# Varying a nanobody against arsenate reductase

The target is arsenate reductase from Alphaproteobacteria: MDNIKIYHNPKCSKSREALKLLNNKGLTIDIVLYMVNRLTYNDLKLILNKLNITPNELIRKNEKKYKELISIKNNPTDDDLINFMIDHPNLIQRPIVEIDGKIVVARPPEKILDLIKSNMSP

The starting nanobody, our first baseline, numbered sequentially: QVQLQESGGGLVQPGGSLRLSCAASGSTFIPYTMGWYRQVPGKERELVATIDIGGDTDFADSARGRFTISRGNAKNTVYLQMNNLKPEDTAVYYCWSLEAGRRGTQTWGQGTQVTVSS

This is the structural model for those sequences.
């Protein structure tokens, strides 16, 4: 199990629990602090493709910022939603965990344990 | 190359208090988050408390209400005040930091023993 990546928001309890689970297994982790170093458009497109979901499924709709943005543009395209998430990274659902090419939005964080099991070859 | 230096562990009676200190050195970045994990031999490490650069804290349920965490003025030092200690708090306590450089980098201290026993 060699290629572990977490898109991590340290201010999010679910994201902290996910990192704790990975740390408790003694795994070497590539930590992407996307709130500090913004994801590019191409980064998000790749994440969406790997997750096999739409931008509408990835964006957090309960945030005040989301409600503000759709009040200005109330029929956003997929590209609009991706750009919202680039400009406002708190709108991205978290945590996102990738292990050896398999990727999940870890909500609940225990989904990471299932992802670890599926990457452990007999 | 961040280095973490812990101090303040030791032996204390149940109901007693200890204050753990940890200083980060050797980094060009102020750690984004610092905190404490603990480990009982043969068990997984567990998070005890964290504090970010903005002062926001998080605590394990077992620590909430008994422990407090603070950062020094320069943000590269973290303190854990542990009150009303119980035998269940006996563990090696590890300082931990997360730097927010180009990639997030975790650093672990060497650990300091806390023993709560009569």
């Amino acid at each position: 199990m060699d290629n572990i990546k977490i898109y991590h928001n340290p201010k999010c309890s679910k994201s902290r629990e996910a990192l704790k689970l990975l740390n408790n297994k003694g795994l070497t982790i590539d930590i992407v602090l996307y709130m500090v170093n913004r994801l590019t458009y191409n980064d998000l497109k790749l994440i969406l493709n790997k997750l096999n979901i739409t931008p509408n499924e990835l964006i957090r709709k309960n945030e005040k910022k989301y409600k503000e943005l759709i009040s200005i543009k109330n029929n956003p395209t997929d590209d609009d939603l991706i750009n919202f998430m680039i400009d406002h990274p708190n709108l991205i659902q978290r945590p996102i965990v990738e292990i050896d090419g398999k990727i999940v939005v870890a909500r609940p964080p225990e989904k990471i344990l299932d992802l670890i099991k599926s990457n452990m070859s007999p | 190359q961040v280095q973490l230096q812990e101090s303040g562990g030791g032996l204390v009676q149940p109901g007693g208090s200890l204050r753990l200190s940890c200083a980060a050195s050797g980094s060009t970045f102020i750690p984004y988050t610092m905190g404490w994990y603990r480990q009982v031999p043969g068990k997984e490490r567990e998070l005890v408390a964290t504090i970010d650069i903005g002062g926001d804290t998080d605590f394990a349920d077992s620590a909430r209400g008994r422990f407090t965490i603070s950062r020094g003025n320069a943000k590269n030092t973290v303190y854990l005040q542990m009150n009303n200690l119980k035998p269940e708090d006996t563990a090696v306590y590890y300082c931990w930091s997360l730097e927010a450089g180009r990639r997030g980098t975790q650093t672990w201290g060497q650990g300091t023993q806390v023993t709560v026993s009569s």

Every structure and outcome here is computed rather than measured.

## D52Y and G104M

Problem: The binder's Asp52 forms a salt bridge with target Lys11, and its Gly104 hydrogen-bonds to target Ile31, backbone to backbone. True or false: D52Y with G104M weakens predicted binding.

Solution: True, and no reliable pose emerges. Lost charge or crowding at the backbone could be responsible.

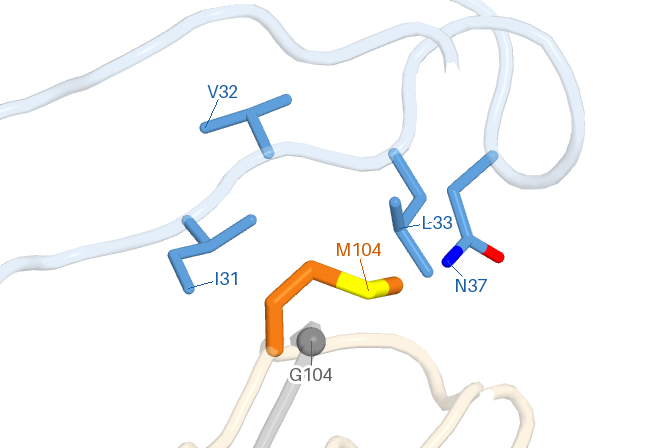
G104M near target Ile31, Val32, Leu33 and Asn37, with the old side chain gray, the new orange and target residues blue. Each close-up shows one of several predicted models, with close polar atoms joined by dashes; a bond that most other predictions lack is treated as absent in the text.

## Y32F

Problem: Binder Tyr32 rests against target Pro10. How does Y32F affect recognition?

Solution: Predicted recognition is essentially unchanged, so the baseline stays. Phenylalanine also rests on Pro10, suggesting that the hydroxyl adds little.

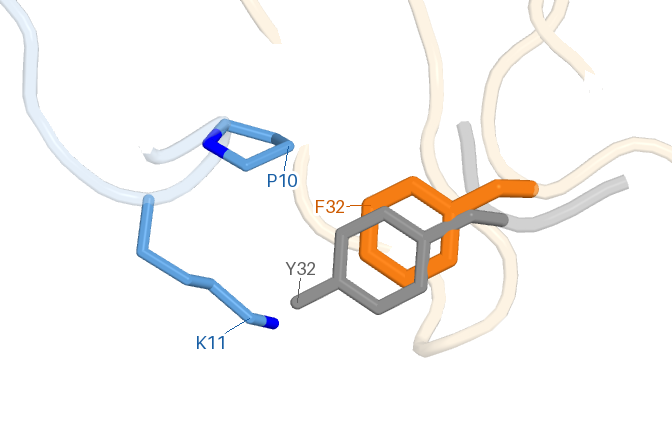
Y32F near target Pro10 and Lys11.

## D52N and Q106L

Problem: Binder Asp52 pairs with target Lys11, while binder Gln106 hydrogen-bonds to target Asn23 and lies against Ile31. Could D52N with Q106L weaken the interaction?

Solution: Yes, the prediction is weaker, with no dependable pose. Asparagine lacks the charge and leucine the hydrogen-bonding amide, and either might matter.

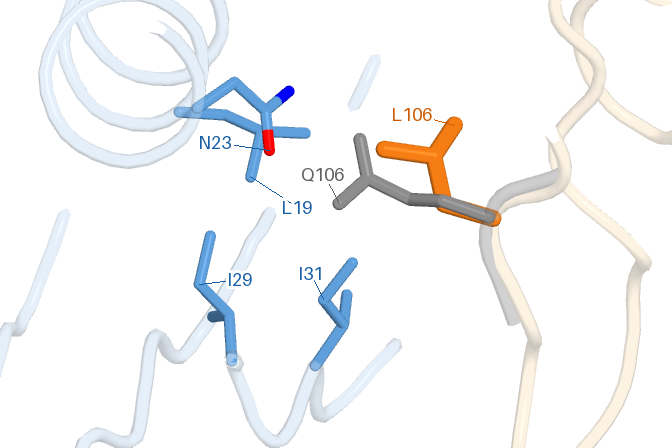
Q106L, overlaid on the baseline pose, near target Leu19, Asn23, Ile29 and Ile31.

## T33S

Problem: Binder Thr33 only grazes target Pro10. Is the T33S variant going to bind worse?

Solution: No, it is predicted to bind better and becomes the baseline. Ser33 makes no lasting contact. Binder Leu47 gains a backbone hydrogen bond to target Asn24, while binder Asp58 loses its salt bridge to Arg16. These shifts leave the gain unexplained.

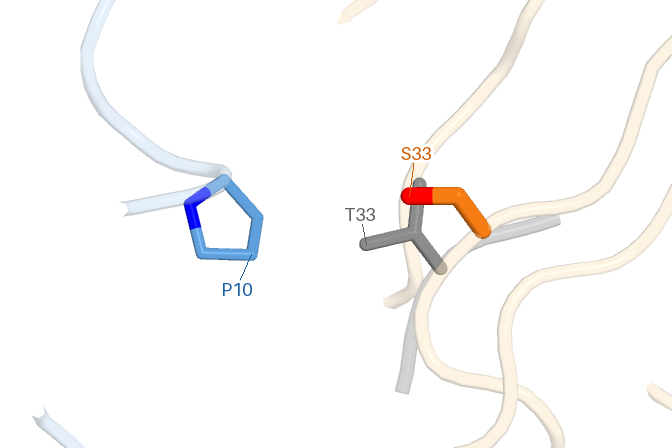
T33S near target Pro10.

## G104S

Problem: Binder Gly104, in CDR3, bonds to the backbone of target Ile31. True or false: G104S makes a weaker binder.

Solution: True in the prediction, which finds no trustworthy pose. Even a small side chain hurts, so this approach to the target's strand probably needs glycine's compactness or flexibility.

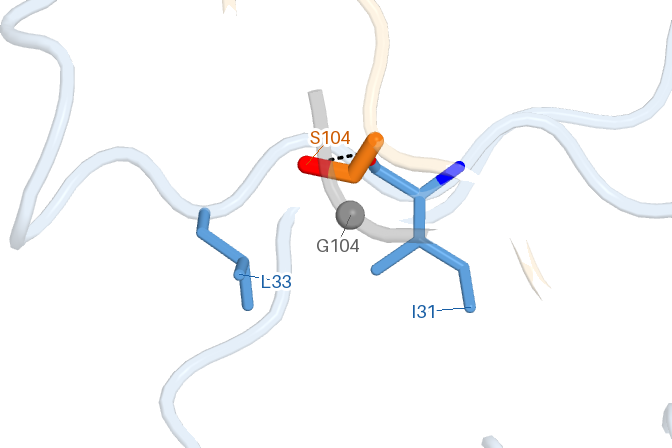
G104S near target Ile31 and Leu33.

## R103F

Problem: Binder Arg103 forms a salt bridge with target Asp30. What does R103F do to recognition?

Solution: Predicted recognition suffers. Phenylalanine merely brushes target Ile31. Binder Asp58 regains target Arg16, but backbone hydrogen bonds to target Asn24 and Asn37 disappear. The bulky ring may unsettle the pose while offering little packing.

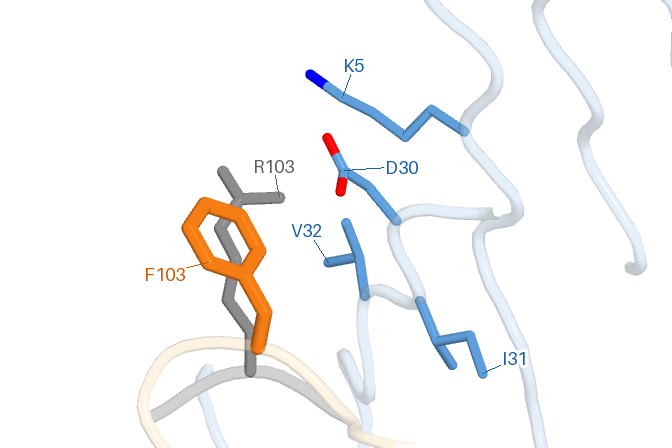
R103F near target Lys5, Asp30, Ile31 and Val32.

## D58Y

Problem: Binder Asp58 now scarcely reaches target Arg16. Could D58Y weaken the interaction?

Solution: Yes, it is expected to. Tyrosine packs against Arg16 but cannot form a salt bridge, and the framework trades contacts around target Asn23, Asn24 and Lys25. Arg16 may prefer an acidic neighbour.

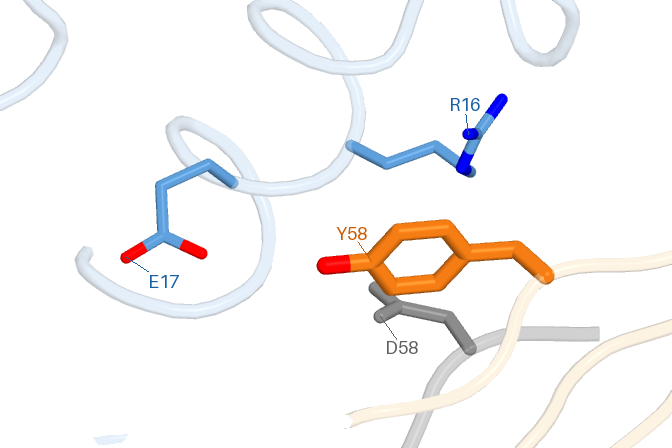
D58Y near target Arg16 and Glu17.

## R102Y and G104D

Problem: Binder Arg102 makes a backbone hydrogen bond to target Asn37, and binder Gly104 makes one to Ile31. Will R102Y with G104D bind worse?

Solution: Yes, far worse by prediction, without a credible pose. Losing the glycine is a plausible cause, though tyrosine may contribute.

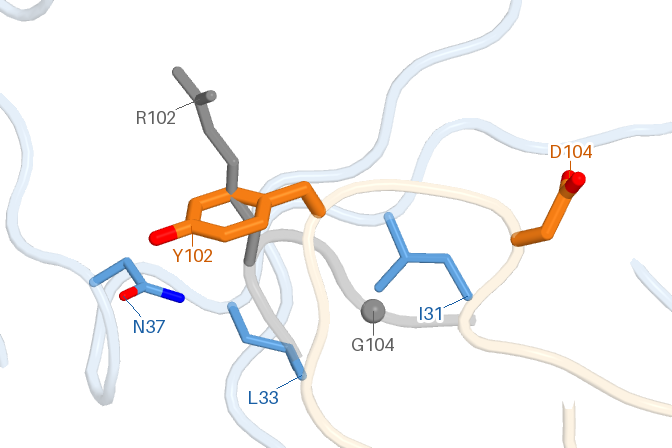
G104D and R102Y, overlaid on the baseline pose, near target Ile31, Leu33 and Asn37.

## R103K and G104P

Problem: Binder Arg103 and Gly104 hold target Asp30 and Ile31, respectively. True or false: R103K with G104P weakens binding.

Solution: True, according to the model. Lysine finds no stable partner, and the bond to target Asn37 goes. Proline packs against target Ile31 and Leu33 but has no backbone NH to donate. Packing apparently cannot replace the lost polar contacts.

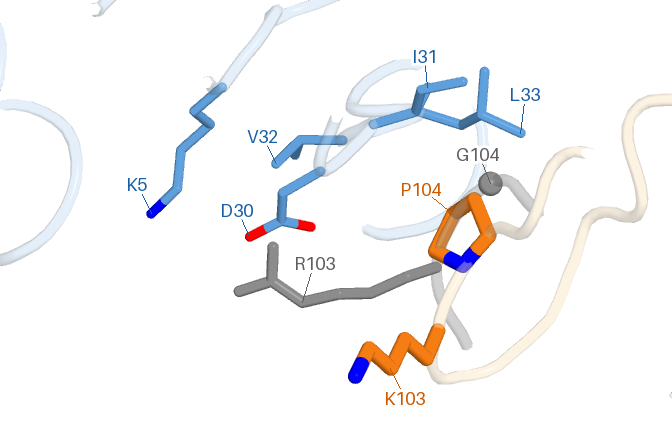
G104P and R103K near target Asp30, Ile31, Val32 and Leu33.

## R103L

Problem: Binder Arg103 pairs with target Asp30. How does recognition respond to R103L?

Solution: Computed recognition declines, even though CDR2 gains salt bridges to target Lys11 and Arg16. Leucine only skims target Ile31 and Val32, perhaps too little to replace arginine in this loop.

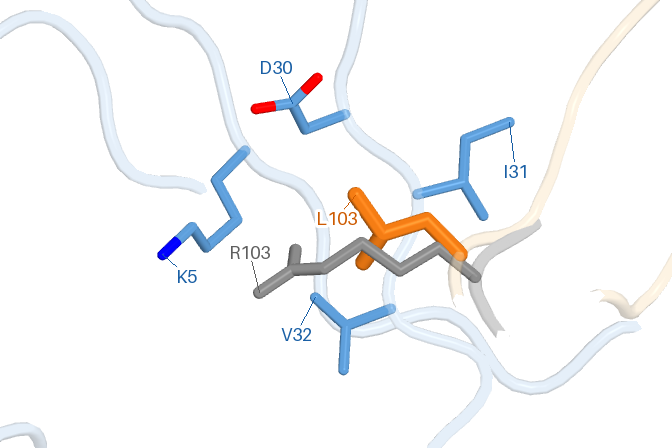
R103L near target Lys5, Asp30, Ile31 and Val32.

## G101F and G104D

Problem: Binder Gly101 and Gly104 make backbone hydrogen bonds to target Asn37 and Ile31, respectively. Could G101F with G104D weaken the interaction?

Solution: Yes, the predicted loss is large, and the pose is uncertain. Replacing both glycines may deny the loop the shape it needs.

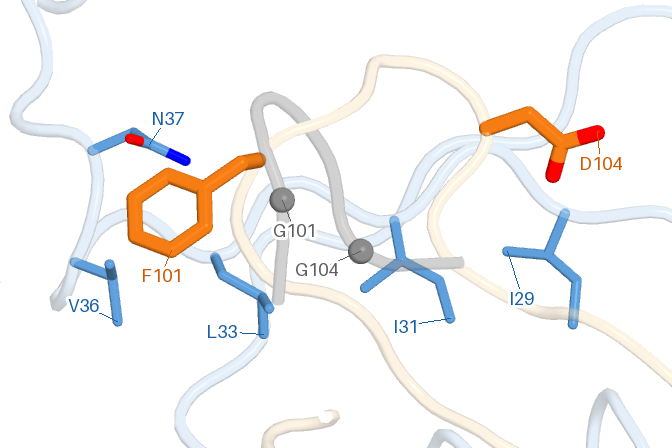
G101F and G104D near target Ile31, Leu33, Val36 and Asn37.

## Y32L

Problem: In the current baseline, binder Tyr32 has no consistent target contact. Is the Y32L variant going to bind worse?

Solution: No, modelled binding improves, and this becomes the baseline. Leucine settles against target Leu33, a hydrophobic match that probably helps. Binder Asp58 also recovers target Arg16, and binder Arg103 packs against Val32.

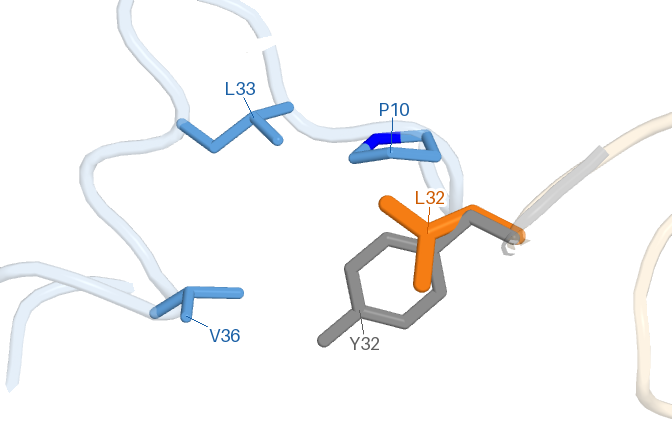
Y32L near target Pro10, Leu33 and Val36.

## T28S and G54D

Problem: Neither Thr28 in the binder's CDR1 nor Gly54 in its CDR2 steadily touches the target. True or false: T28S with G54D weakens binding.

Solution: False, predicted binding strengthens, and both changes enter the baseline. Ser28 remains out of contact, while Asp54 forms a salt bridge with target Lys11 and binder Asp52 renews its own. Charge pairing is a likely explanation, though neither change is tested alone.

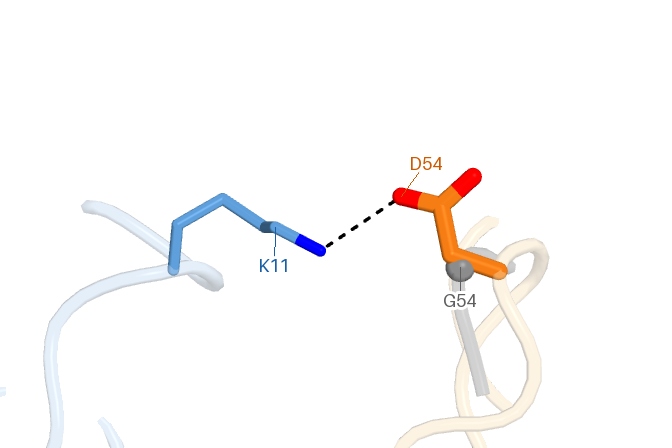
G54D near target Lys11.

## L32F and A100L

Problem: Binder Leu32 packs against target Leu33, which binder Ala100 touches only lightly. What do L32F and A100L together do to recognition?

Solution: Predicted recognition improves, and both join the baseline. Phe32 lies against target Pro10 and Lys11, while Leu100 covers Pro10 and Leu33. Binder Arg103 also loses a like-charge approach to target Lys5. The pair may cover this hydrophobic patch more fully, but their separate shares are unknown.

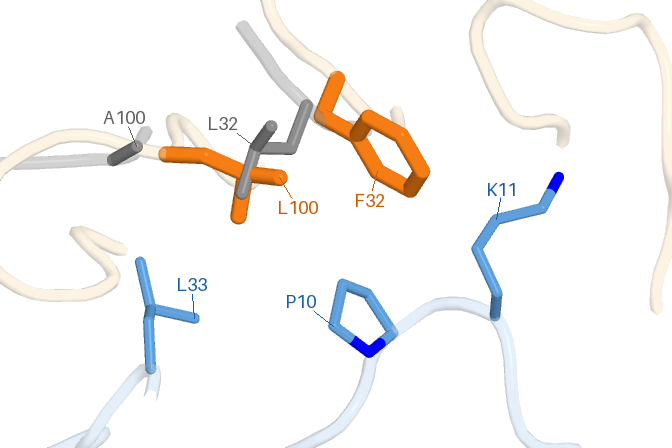
L32F and A100L near target Pro10, Lys11 and Leu33.

## L98T and G104N

Problem: Binder Leu98 grazes target His8 and Ile31, and binder Gly104 bonds to the Ile31 backbone. Could L98T with G104N weaken the interaction?

Solution: Yes, greatly in the prediction, and no convincing pose remains. This fits a need for glycine, although the smaller, polar threonine could also cost something.

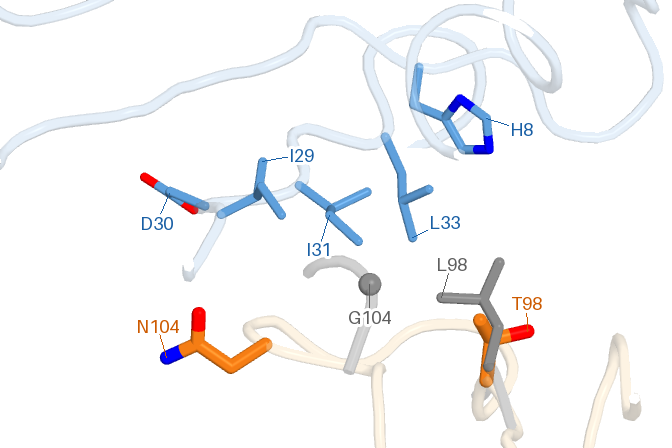
G104N and L98T, overlaid on the baseline pose, near target His8, Asp30, Ile31 and Leu33.

## D56T and R102G

Problem: Binder Asp56 pairs with target Lys11, and binder Arg102 makes a backbone hydrogen bond to target Asn37. Will D56T with R102G bind worse?

Solution: Yes, it is predicted to bind far worse. Threonine loses contact, and glycine hardly reaches Asn37. Binder Asp52 and Asp58 lose their salt bridges, and binder Arg45 its bond to target Asn23. Less charge and a looser CDR3 may together disturb the interface.

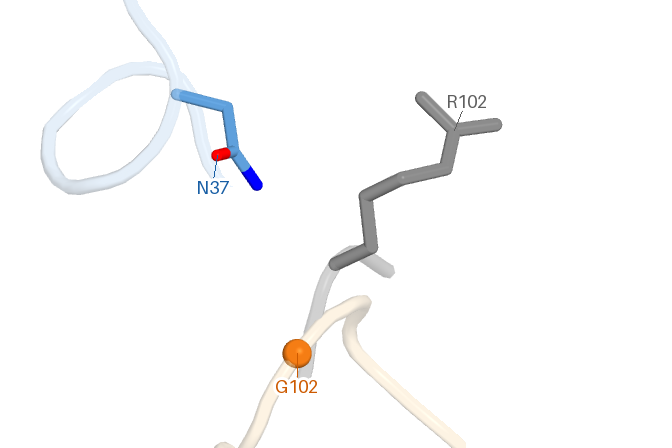
R102G near target Asn37.

## R102T and R103V

Problem: Binder Arg102 bonds to target Asn37, while binder Arg103 pairs with target Asp30 and leans on Val32. True or false: R102T with R103V weakens binding.

Solution: False, predicted binding barely shifts, and the baseline stays. Threonine keeps the backbone bond, which evidently does not require arginine. Valine just brushes target Ile31 and Leu33, and the Asp30 bridge disappears, as do those from binder Asp52 and Asp56 to Lys11. The contacts do not explain this tolerance.

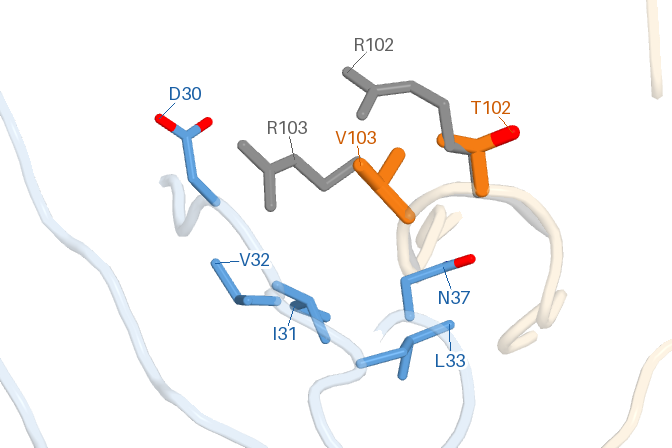
R103V and R102T near target Asp30, Ile31, Leu33 and Asn37.

## The final design

The best design carries T28S, Y32F, T33S, G54D and A100L: QVQLQESGGGLVQPGGSLRLSCAASGSSFIPFSMGWYRQVPGKERELVATIDIDGDTDFADSARGRFTISRGNAKNTVYLQMNNLKPEDTAVYYCWSLELGRRGTQTWGQGTQVTVSS

It is predicted to bind far better than the start, with a confidently modelled interface.

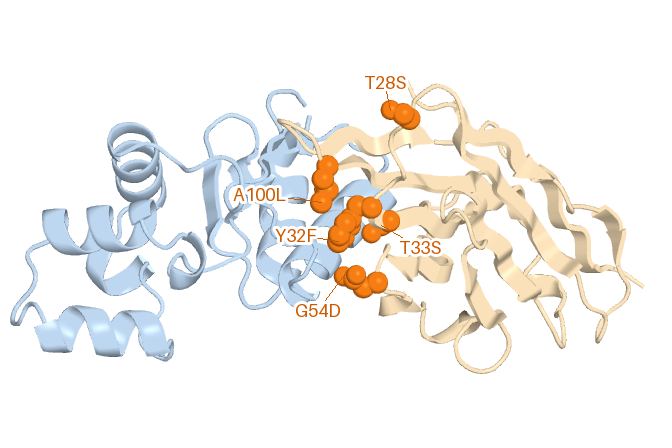
The final complex, with the target pale blue, the binder pale orange and side chains that differ from the start as orange spheres.

## What this target wants

The predictions favor glycine at binder position 104, bonded to the backbone of target Ile31. They favor hydrophobic side chains at 32 and 100 over target Pro10 and Leu33, and serine over threonine at 33. Aspartates suit the target's basic residues, with 52, 54 and 56 facing Lys11 and 58 facing Arg16.

At binder position 102, arginine or threonine keeps the backbone bond to target Asn37. Arginine at 103 pairs with target Asp30, although valine is tolerated alongside Thr102. Binder Gln106 and framework residues Tyr37, Glu44, Arg45, Leu47 and Trp108 supply polar bonds and packing along the target helix from Lys20 to Lys25, though the framework's preferences are untested.

The predictions argue against replacing Gly104, putting phenylalanine or leucine alone at 103, or putting tyrosine at 58. They also discourage removing the other CDR2 aspartates, though that evidence comes only from paired changes.